# Designing a minibinder against a DUF934 protein

The target is a DUF934 domain-containing protein from Cellvibrionales.

Target sequence: MPKLIKNNAAQDNSWVTIADQEGLAKADLANGKYLVPLELWQQNTELHNANIGVWLNGDTNPSLLTQQLKSAPAIAIEFSAFADGRGFSLARILREDCDFSGELQATGEYMQDQLYYLKRCGFDAFAVPDDANIDSMLASLQDFTNNYQASHDEPRPLFRRR

Starting binder sequence: MKLGNRTEVEKPYYTLVFEKTEEGYFIYVYDEDGELEYEFLFFAFEDIHDYAQAFFGVDVEDN

Predicted complex (target, then binder):
């Protein structure tokens, strides 16, 4: 069962991601909570309800992020790799330029030592990878000051300290 | 430091290369053998500035 870290606790991740128009047409939208690609959500105003959130990734054109997104219950940003920093930019635009105050979920290929930085960018929900240690992730989110200070004094970056 | 189009920073166990392109801002991380280990991409200068400071301890300025 997929897990989500939110409000300093793990919970079930009830969001199901729809990949494209074909998946949208097949989904039972009356029964469940779904994340729909940004352009499909924008093109289909009948999707704008409490059970339908928005999915983005680093290929998303930032100019498509408008204040219409304030009505979404959740937005998930999927990282194709932990080195793909475009998702940080999208999160900042959503929080600062679009005034989005709903759930902002980090999903996909991020690293545990990025969790504090993701939180600083405006993420408040974190999809838990199948093989992750949830207690370790929770500790990383609570120990943000020590992680920051260690980065300044350590000659190796955090993701190389194995 | 100020970012040119391509700026190199040596660290004890890796080398950073900062590159400003039409696609965005890159940080390339090369290991001790000179092999490219990571390629970070950001849309905006503020993002690469914040990331470089937080994870590499490097303070960069836009040129």
């Amino acid at each position: 069962m997929p897990k989500l870290i939110k409000n300093n606790a793990a919970q079930d991740n009830s969001w199901v991601t729809i990949a494209d128009q074909e998946g949208l047409a097949k989904a039972d939208l009356a029964n469940g909570k779904y994340l729909v690609p940004l352009e499909l959500w924008q093109q289909n105003t009948e999707l704008h309800n409490a059970n339908i959130g928005v999915w983005l990734n680093g290929d998303t054109n930032p100019s498509l992020l408008t204040q219409q997104l304030k009505s979404a219950p959740a937005i998930a940003i999927e990282f194709s790799a932990f080195a793909d920093g475009r998702g940080f930019s999208l999160a900042r635009i959503l929080r600062e330029d679009c005034d989005f105050s709903g759930e902002l979920q980090a999903t996909g290929e991020y690293m545990q030592d990025q969790l504090y930085y993701l939180k600083r960018c405006g993420f408040d929900a974190f999809a838990v990878p199948d093989d992750a240690n949830i207690d370790s992730m929770l500790a990383s989110l609570q120990d943000f000051t020590n992680n920051y200070q260690a980065s300044h004094d350590e000659p190796r970056p955090l993701f190389r300290r194995r | 430091m100020k970012l040119g189009n391509r700026t190199e920073v040596e660290k004890p166990y890796y080398t950073l290369v900062f590159e400003k392109t039409e696609e965005g801002y890159f940080i390339y991380v090369y290991d001790e053998d000179g092999e490219l280990e990571y390629e970070f991409l950001f849309f905006a200068f503020e993002d690469i500035h914040d990331y470089a400071q937080a994870f590499f301890g490097v303070d960069v300025e836009d040129n």

All structures and binding effects described here are computed predictions, not experimental findings.

Step 1. The binder takes Ile48→Ala and Asp50→Asn. Ile48 has no steady target contact, while Asp50 rests against target Tyr117. Predicted affinity increases greatly over the starting design, and this variant becomes the reference. Ala48 also stays clear of the target, and Asn50 only grazes Tyr117, so contacts do not explain the gain. Removing a charge near the binder's acidic Glu46 and Asp47 may help, but neither change is tested alone.

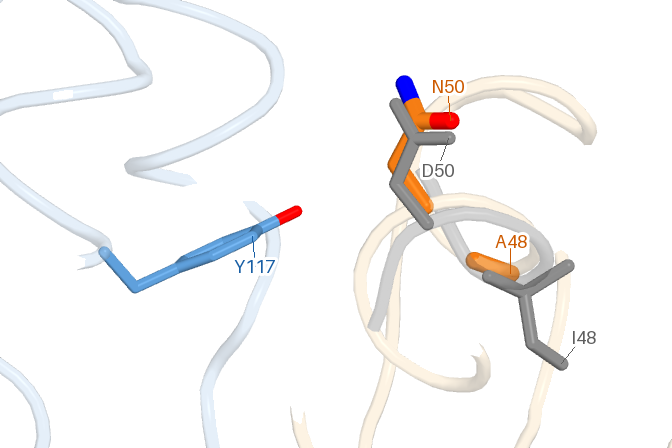
Binder Asp50→Asn and Ile48→Ala with target Tyr117, showing old side chains in gray, new ones in orange and target residues in blue. In every panel, a dashed line is a polar contact in that particular model; the text follows the consensus of the predictions, so the two can differ.

Step 2. Binder Glu39 brushes target Ala83, and binder Phe55 lies against target Gln114 and Tyr117. For the Glu39→Gln, Phe55→Tyr variant, predicted affinity declines, so the reference stands. Gln39 still brushes Ala83. Tyr55 hydrogen-bonds to the backbone of target Asp113 and meets Leu158, but leaves Gln114, which also loses its hydrogen bond to binder Tyr51. The new hydroxyl may not repay this rearrangement.

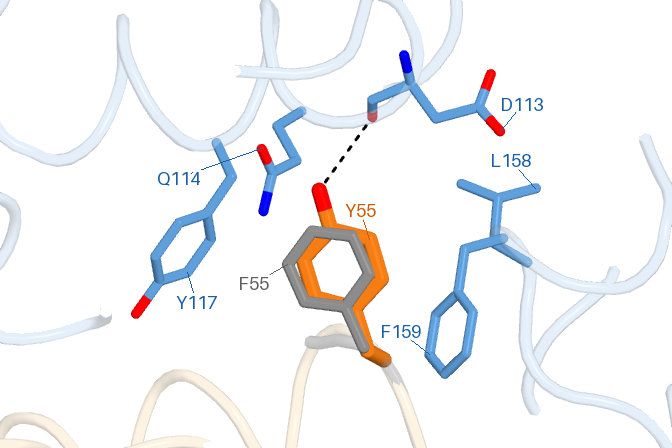
Binder Phe55→Tyr with target Asp113, Gln114, Tyr117 and Leu158.

Step 3. Binder Glu46 forms a salt bridge with target Arg92, close to the like-charged Glu96. Binder Tyr51 contacts target Phe88 and Tyr117 and hydrogen-bonds to Gln114. The binder with Glu46→Met and Tyr51→Phe is a weaker predicted hit and is set aside. Both replacements keep their packing, but the salt bridge and the Gln114 bond disappear, as does a backbone bond from binder Leu41 to target Ala83. These losses probably outweigh any relief from repulsion by Glu96.

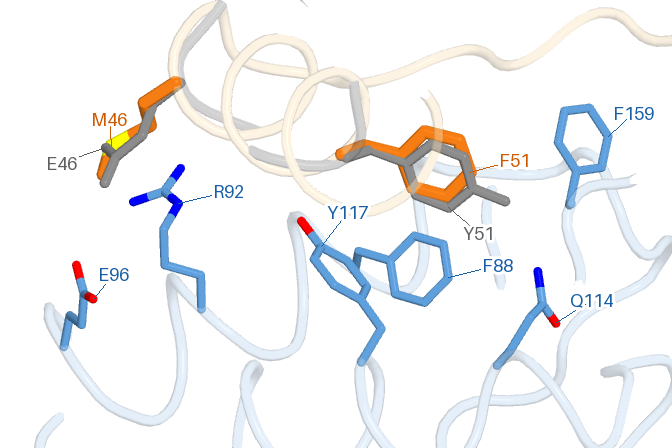
Binder Tyr51→Phe and Glu46→Met with target Phe88, Arg92, Glu96, Gln114 and Tyr117.

Step 4. Consider Phe43→Tyr, in a binder loop where the ring sits against target Pro62, Arg86, Ser89 and Leu90. The change leaves predicted binding about the same and is not kept. Tyr43 preserves those contacts and adds hydrogen bonds to the backbone of target Gly58 and Thr60. A hydroxyl must shed water to make such bonds, which may cancel their benefit.

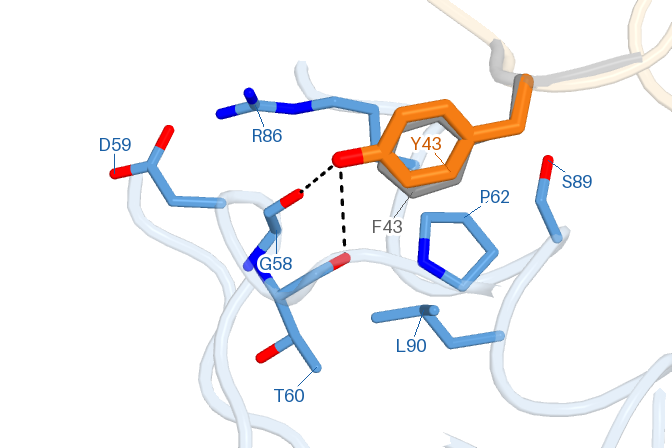
Binder Phe43→Tyr with target Gly58, Thr60, Pro62, Arg86, Ser89 and Leu90.

Step 5. This variant carries Leu41→Phe and Phe56→Thr. Binder Leu41, on strand 4, makes backbone-to-backbone hydrogen bonds with target Ala83, Gly85 and Arg86, while binder Phe56 covers target Pro157 and Phe159. Predicted affinity decreases sharply, and the reference stays. The model finds no reliable placement for the binder. Crowding at the strand or the loss of a hydrophobic ring could each be responsible.

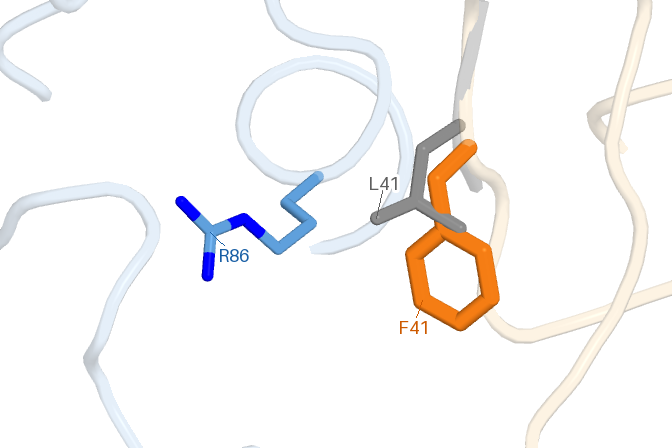
Binder Leu41→Phe with target Arg86.

Step 6. Binder Glu37 forms a salt bridge with target Arg160. For the Glu37→Leu variant, predicted affinity holds steady, and the reference is unchanged. Leu37 makes no lasting contact, and binder Tyr13 leaves target Pro155. The bridge seems to be worth little, as is common for charge pairs exposed to water.

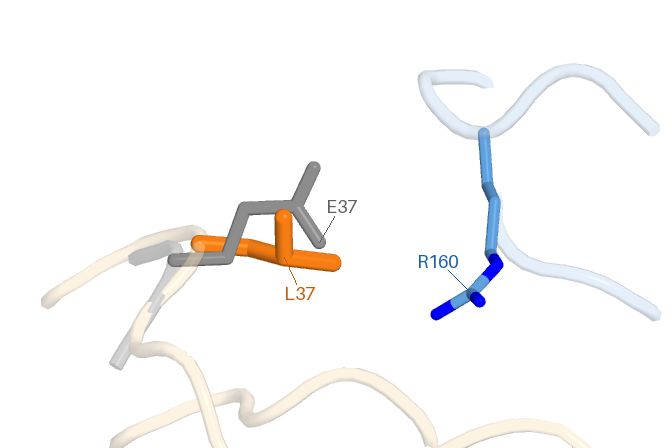
Binder Glu37→Leu with target Arg160.

Step 7. Binder Phe40 lies against target Phe82, Ala83 and Phe159. The binder with Phe40→Ile is a comparable predicted hit and is not adopted. Ile40 keeps Ala83 but trades the two target rings for Asp84, Gly85 and Phe88. Two hydrogen bonds vanish, from binder Leu41 to target Ala83 and from binder Tyr51 to target Gln114. The new packing may compensate, and neither bond appears indispensable.

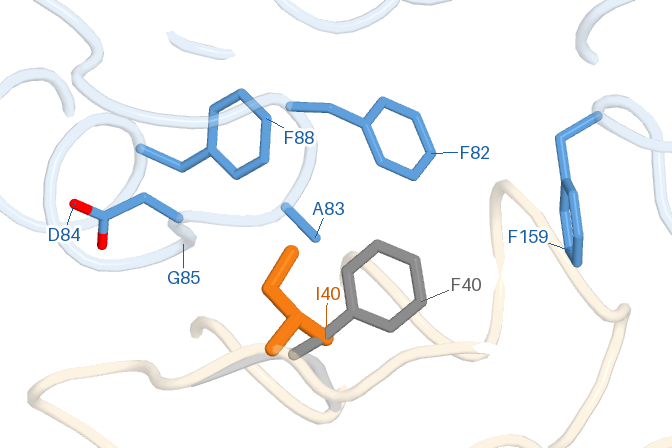
Binder Phe40→Ile with target Phe82, Ala83, Asp84, Gly85, Phe88 and Phe159.

Step 8. Consider Asp31→Gln with Asn50→Ser, where the old binder residues only skim target Arg160 and Tyr117, respectively. Predicted binding scarcely moves, so the reference remains. Gln31 has no steady contact, and Ser50 hydrogen-bonds to Tyr117. Position 50 seems to accept either neutral polar side chain.

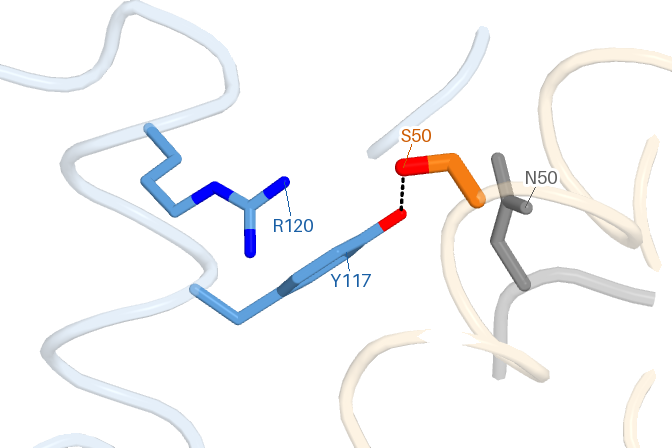
Binder Asn50→Ser with target Tyr117 and Arg120.

Step 9. The next variant has Phe42→Tyr on the binder, at a ring that touches target Gly85 and Phe88. Predicted affinity decreases, and the change is dropped. Tyr42 keeps Gly85 but loses Phe88. This single change suggests that a hydroxyl fits poorly in this nonpolar spot.

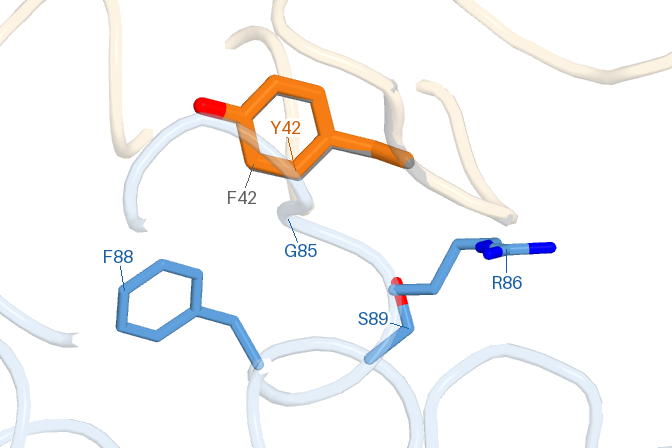
Binder Phe42→Tyr with target Gly85, Arg86, Phe88 and Ser89.

Step 10. Binder Phe43 occupies its site by target Pro62, Arg86, Ser89 and Leu90, while binder Gly57 grazes target Ser151. For the Phe43→Arg, Gly57→Leu variant, predicted affinity declines, leaving the reference in place. Leu57 reaches target Gln149. Arg43 hydrogen-bonds to the target backbone but gives up Ser89 and Leu90 and brings a positive charge beside Arg86. Binder Asp47 also loses its bond to Ser89. Repulsion and poorer packing are plausible causes, though Leu57 may contribute.

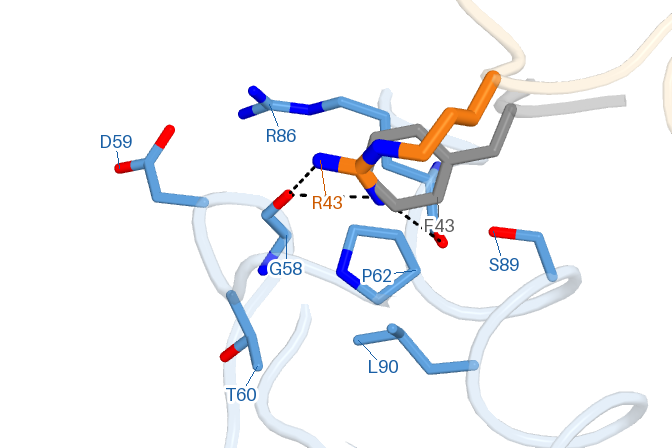
Binder Phe43→Arg with target Gly58, Pro62, Arg86, Ser89 and Leu90.

Step 11. Binder Thr7 has no steady target contact, and Phe43 sits as before. The binder with Thr7→Ile and Phe43→Tyr is a stronger predicted hit and becomes the reference. Tyr43 again bonds to the backbone of target Gly58 and Thr60, while Ile7 stays off the target. Since Tyr43 alone is neutral in step 4, the gain probably involves Ile7, alone or in combination. Isoleucine favors strands and may steady the binder's first one.

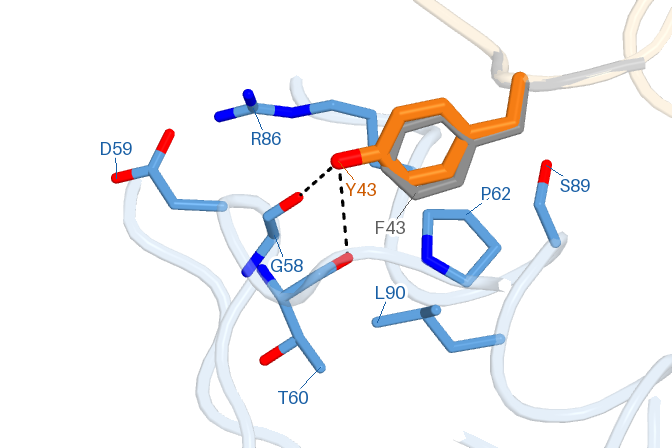
Binder Phe43→Tyr with target Gly58, Thr60, Pro62, Arg86, Ser89 and Leu90.

Step 12. Consider Asn5→Gln, on the binder's first strand and without steady target contact. It improves predicted binding and is carried into the reference. Gln5 makes no lasting contact either, so the interface offers no explanation. Glutamine generally suits strands better than asparagine, which could help the fold.

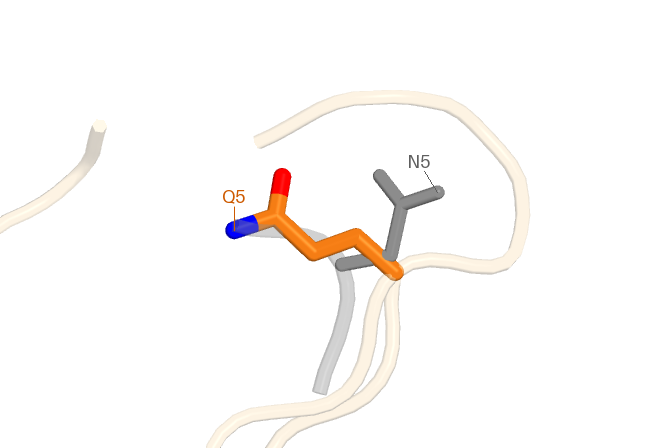
Binder Asn5→Gln, with no target residue near enough to draw.

Step 13. This variant combines Glu32→Gln, Glu39→Leu and Tyr51→Phe on the binder. Glu32 has no steady contact, Glu39 brushes target Ala83, and Tyr51 bonds to target Gln114 while touching Phe88 and Tyr117. Predicted affinity decreases greatly, and all three are discarded. Contacts at 32 and 39 are unchanged. Phe51 gains target Phe159 but cannot bond to Gln114, and binder Tyr14, Leu41 and Phe55 each lose a contact. Together with step 3, this suggests that the hydroxyl helps, although it is never removed alone.

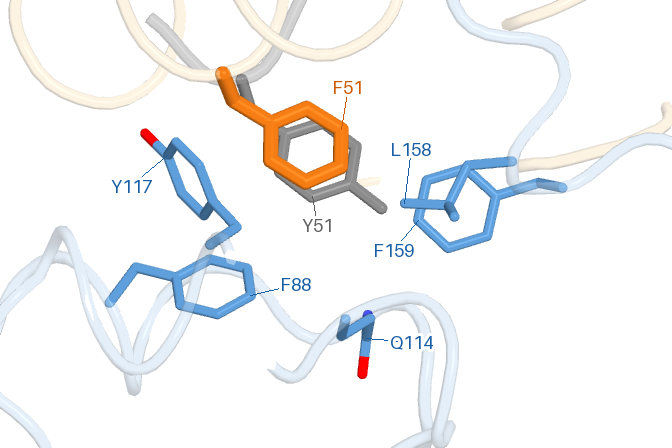
Binder Tyr51→Phe with target Phe88, Gln114, Tyr117 and Phe159.

Step 14. Binder Leu41 pairs with the target backbone, Tyr43 fills the site by target Pro62, and Phe55 meets target Gln114 and Tyr117. For the Leu41→Trp, Tyr43→Thr, Phe55→Tyr variant, predicted affinity declines steeply, so the reference holds. Trp41 keeps the backbone bonds, and Tyr55 shifts as in step 2. Thr43 hardly reaches target Pro62, Arg86 and Ser89. Emptying that site is a likely cost, though the changes cannot be separated.

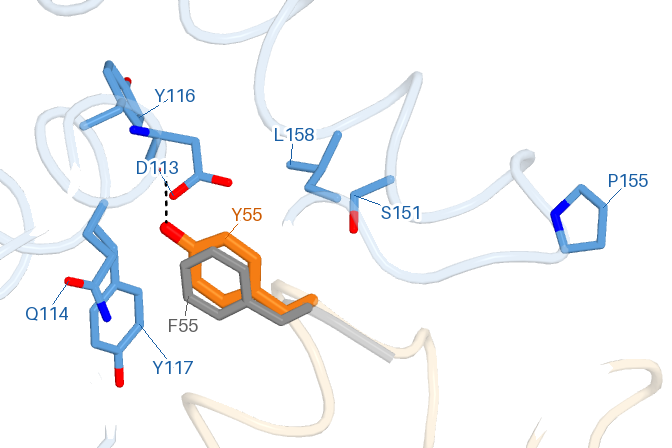
Binder Phe55→Tyr with target Asp113, Gln114, Tyr117 and Leu158.

Step 15. Binder Glu37 now only grazes target Arg160. Binder Glu46 and Asp47 both form salt bridges with target Arg92, and Asp47 also bonds to Ser89. The binder with Glu37→Met, Glu46→Gln and Asp47→Trp is a far weaker predicted hit and is rejected. No dependable bound arrangement emerges. Since position 37 tolerates leucine, the likelier causes are the loss of both acidic partners of Arg92 and the bulk of tryptophan.

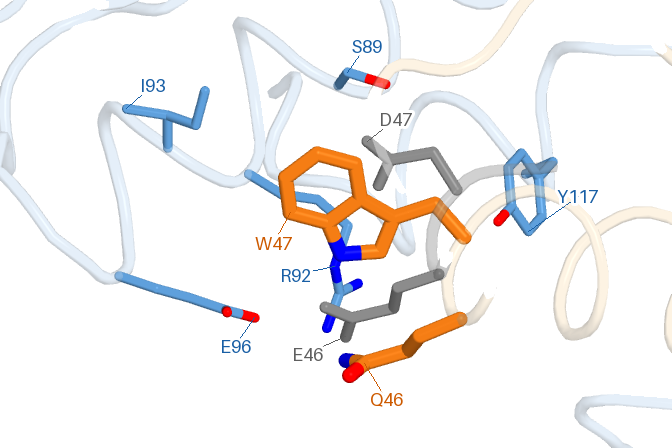
Binder Asp47→Trp and Glu46→Gln with target Ser89, Arg92 and Glu96.

Step 16. Consider Leu41→Ile with Tyr43→Phe. Binder Leu41 leans on target Arg86, and Tyr43 bonds to target Gly58 and Thr60. The pair worsens predicted binding and is not kept. Ile41 retains the backbone pairing and adds target Asp84, while Phe43 keeps its packing but loses the hydroxyl's bonds. The two rings tie in step 4, so isoleucine's branched shape may be the cost, unless the hydroxyl matters more in this reference.

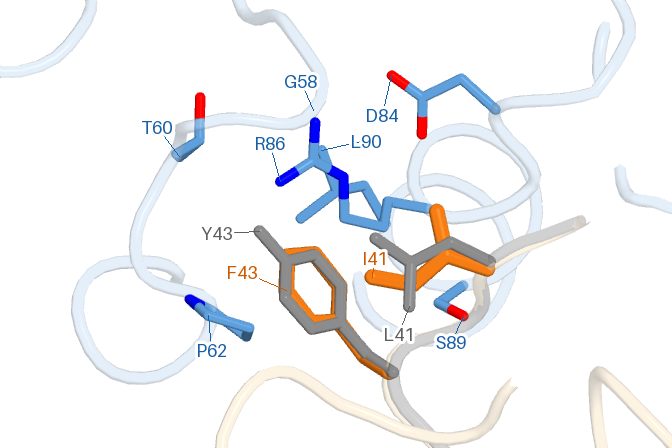
Binder Tyr43→Phe and Leu41→Ile with target Gly58, Thr60, Asp84 and Arg86.

Step 17. This variant has Glu32→Asp and Phe55→Leu on the binder. Glu32 is away from the target, while Phe55 touches target Gln114 and Tyr117. Predicted affinity decreases greatly, and the reference stands. Asp32 remains out of contact. Leu55 keeps Tyr117 and meets target Phe159 but, like tyrosine earlier, loses Gln114. Phenylalanine's shape may fit best here, though an effect of Asp32 cannot be excluded.

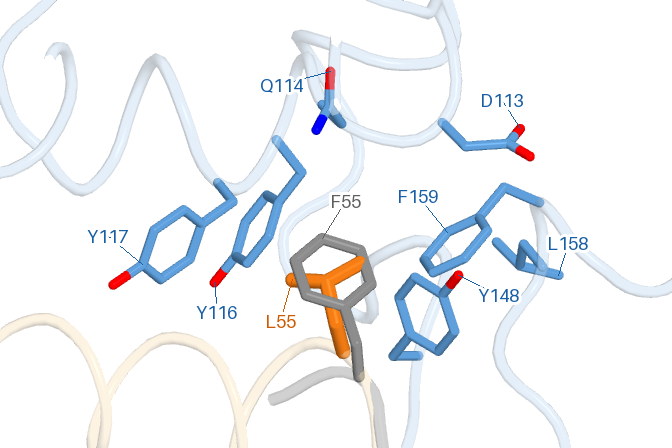
Binder Phe55→Leu with target Gln114, Tyr117 and Phe159.

Step 18. In the present reference, binder Glu37 just skims target Arg160. For the Glu37→Leu variant, predicted affinity holds steady, and the change is not retained. Leu37 settles against target Phe159, while binder Tyr14 and Phe56 leave target Pro157. This looks like an even exchange of peripheral contacts.

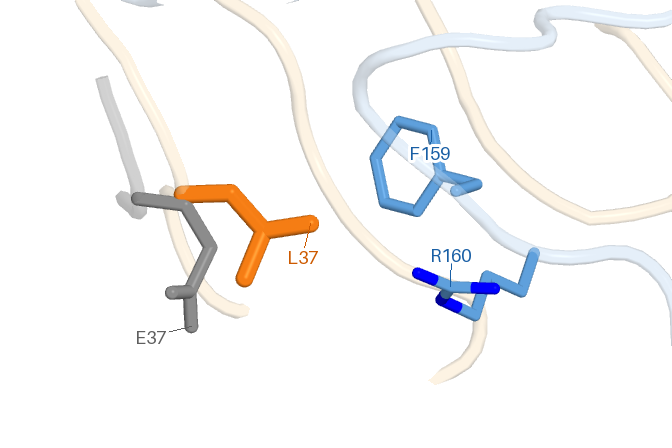
Binder Glu37→Leu with target Phe159 and Arg160.

Step 19. Binder Glu37 again skims target Arg160, while binder His49 and Asp59 have no steady contact. The binder with Glu37→Leu, His49→Ala and Asp59→Glu is a stronger predicted hit and becomes the reference. Leu37 only brushes target Arg161, the other two stay clear, and the Pro157 contacts are lost again, so contacts do not explain the gain. Leu37 alone is neutral, which points to the other changes or the combination. Alanine may stabilize the binder's helix.

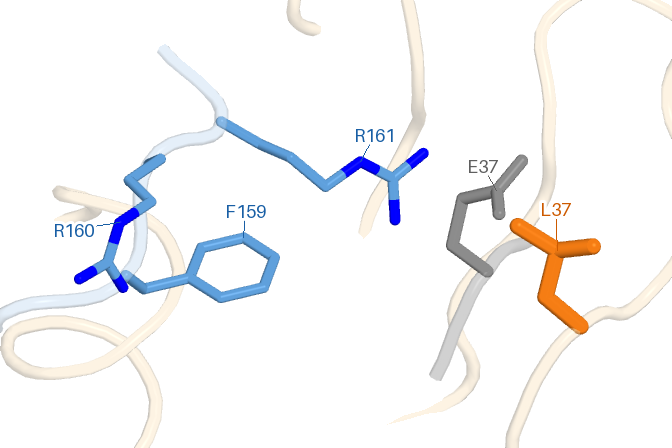
Binder Glu37→Leu with target Phe159, Arg160 and Arg161.

The step 19 design is the best overall, with a confidently modelled interface and far better predicted binding than the start. It carries Asn5→Gln, Thr7→Ile, Glu37→Leu, Phe43→Tyr, Ile48→Ala, His49→Ala, Asp50→Asn and Asp59→Glu.

Final binder sequence: MKLGQRIEVEKPYYTLVFEKTEEGYFIYVYDEDGELLYEFLFYAFEDAANYAQAFFGVEVEDN

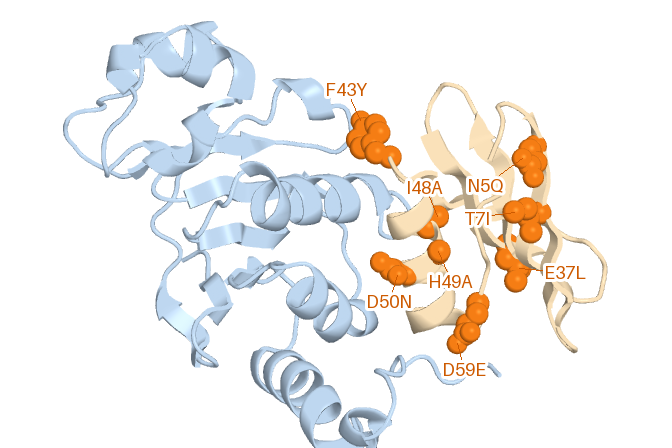
The final complex, with the target pale blue, the binder pale orange and side chains that differ from the start as orange spheres.

The predictions favor a binder strand that pairs with the backbone of target Ala83, Gly85 and Arg86, with leucine at binder position 41. Beside it, they favor a hydrophobic residue at 40, phenylalanine at 42 over target Gly85, and an aromatic ring at 43 against target Pro62, Arg86, Ser89 and Leu90. On the binder's helix, they favor acids at 46 and 47 facing target Arg92, a neutral polar residue at 50, Tyr51 and Phe55 against target Gln114 and Tyr117, and Phe56 on target Phe159.

They disfavor a hydroxyl at binder position 42 and, on evidence from combined changes, a small or positive residue at 43, removal of the acidic pair, and replacements at 41, 51, 55 or 56. Extra hydrogen bonds do not guarantee a predicted gain. Every improving step includes a change outside the interface, so the predictions favor keeping these central contacts while refining the binder around them.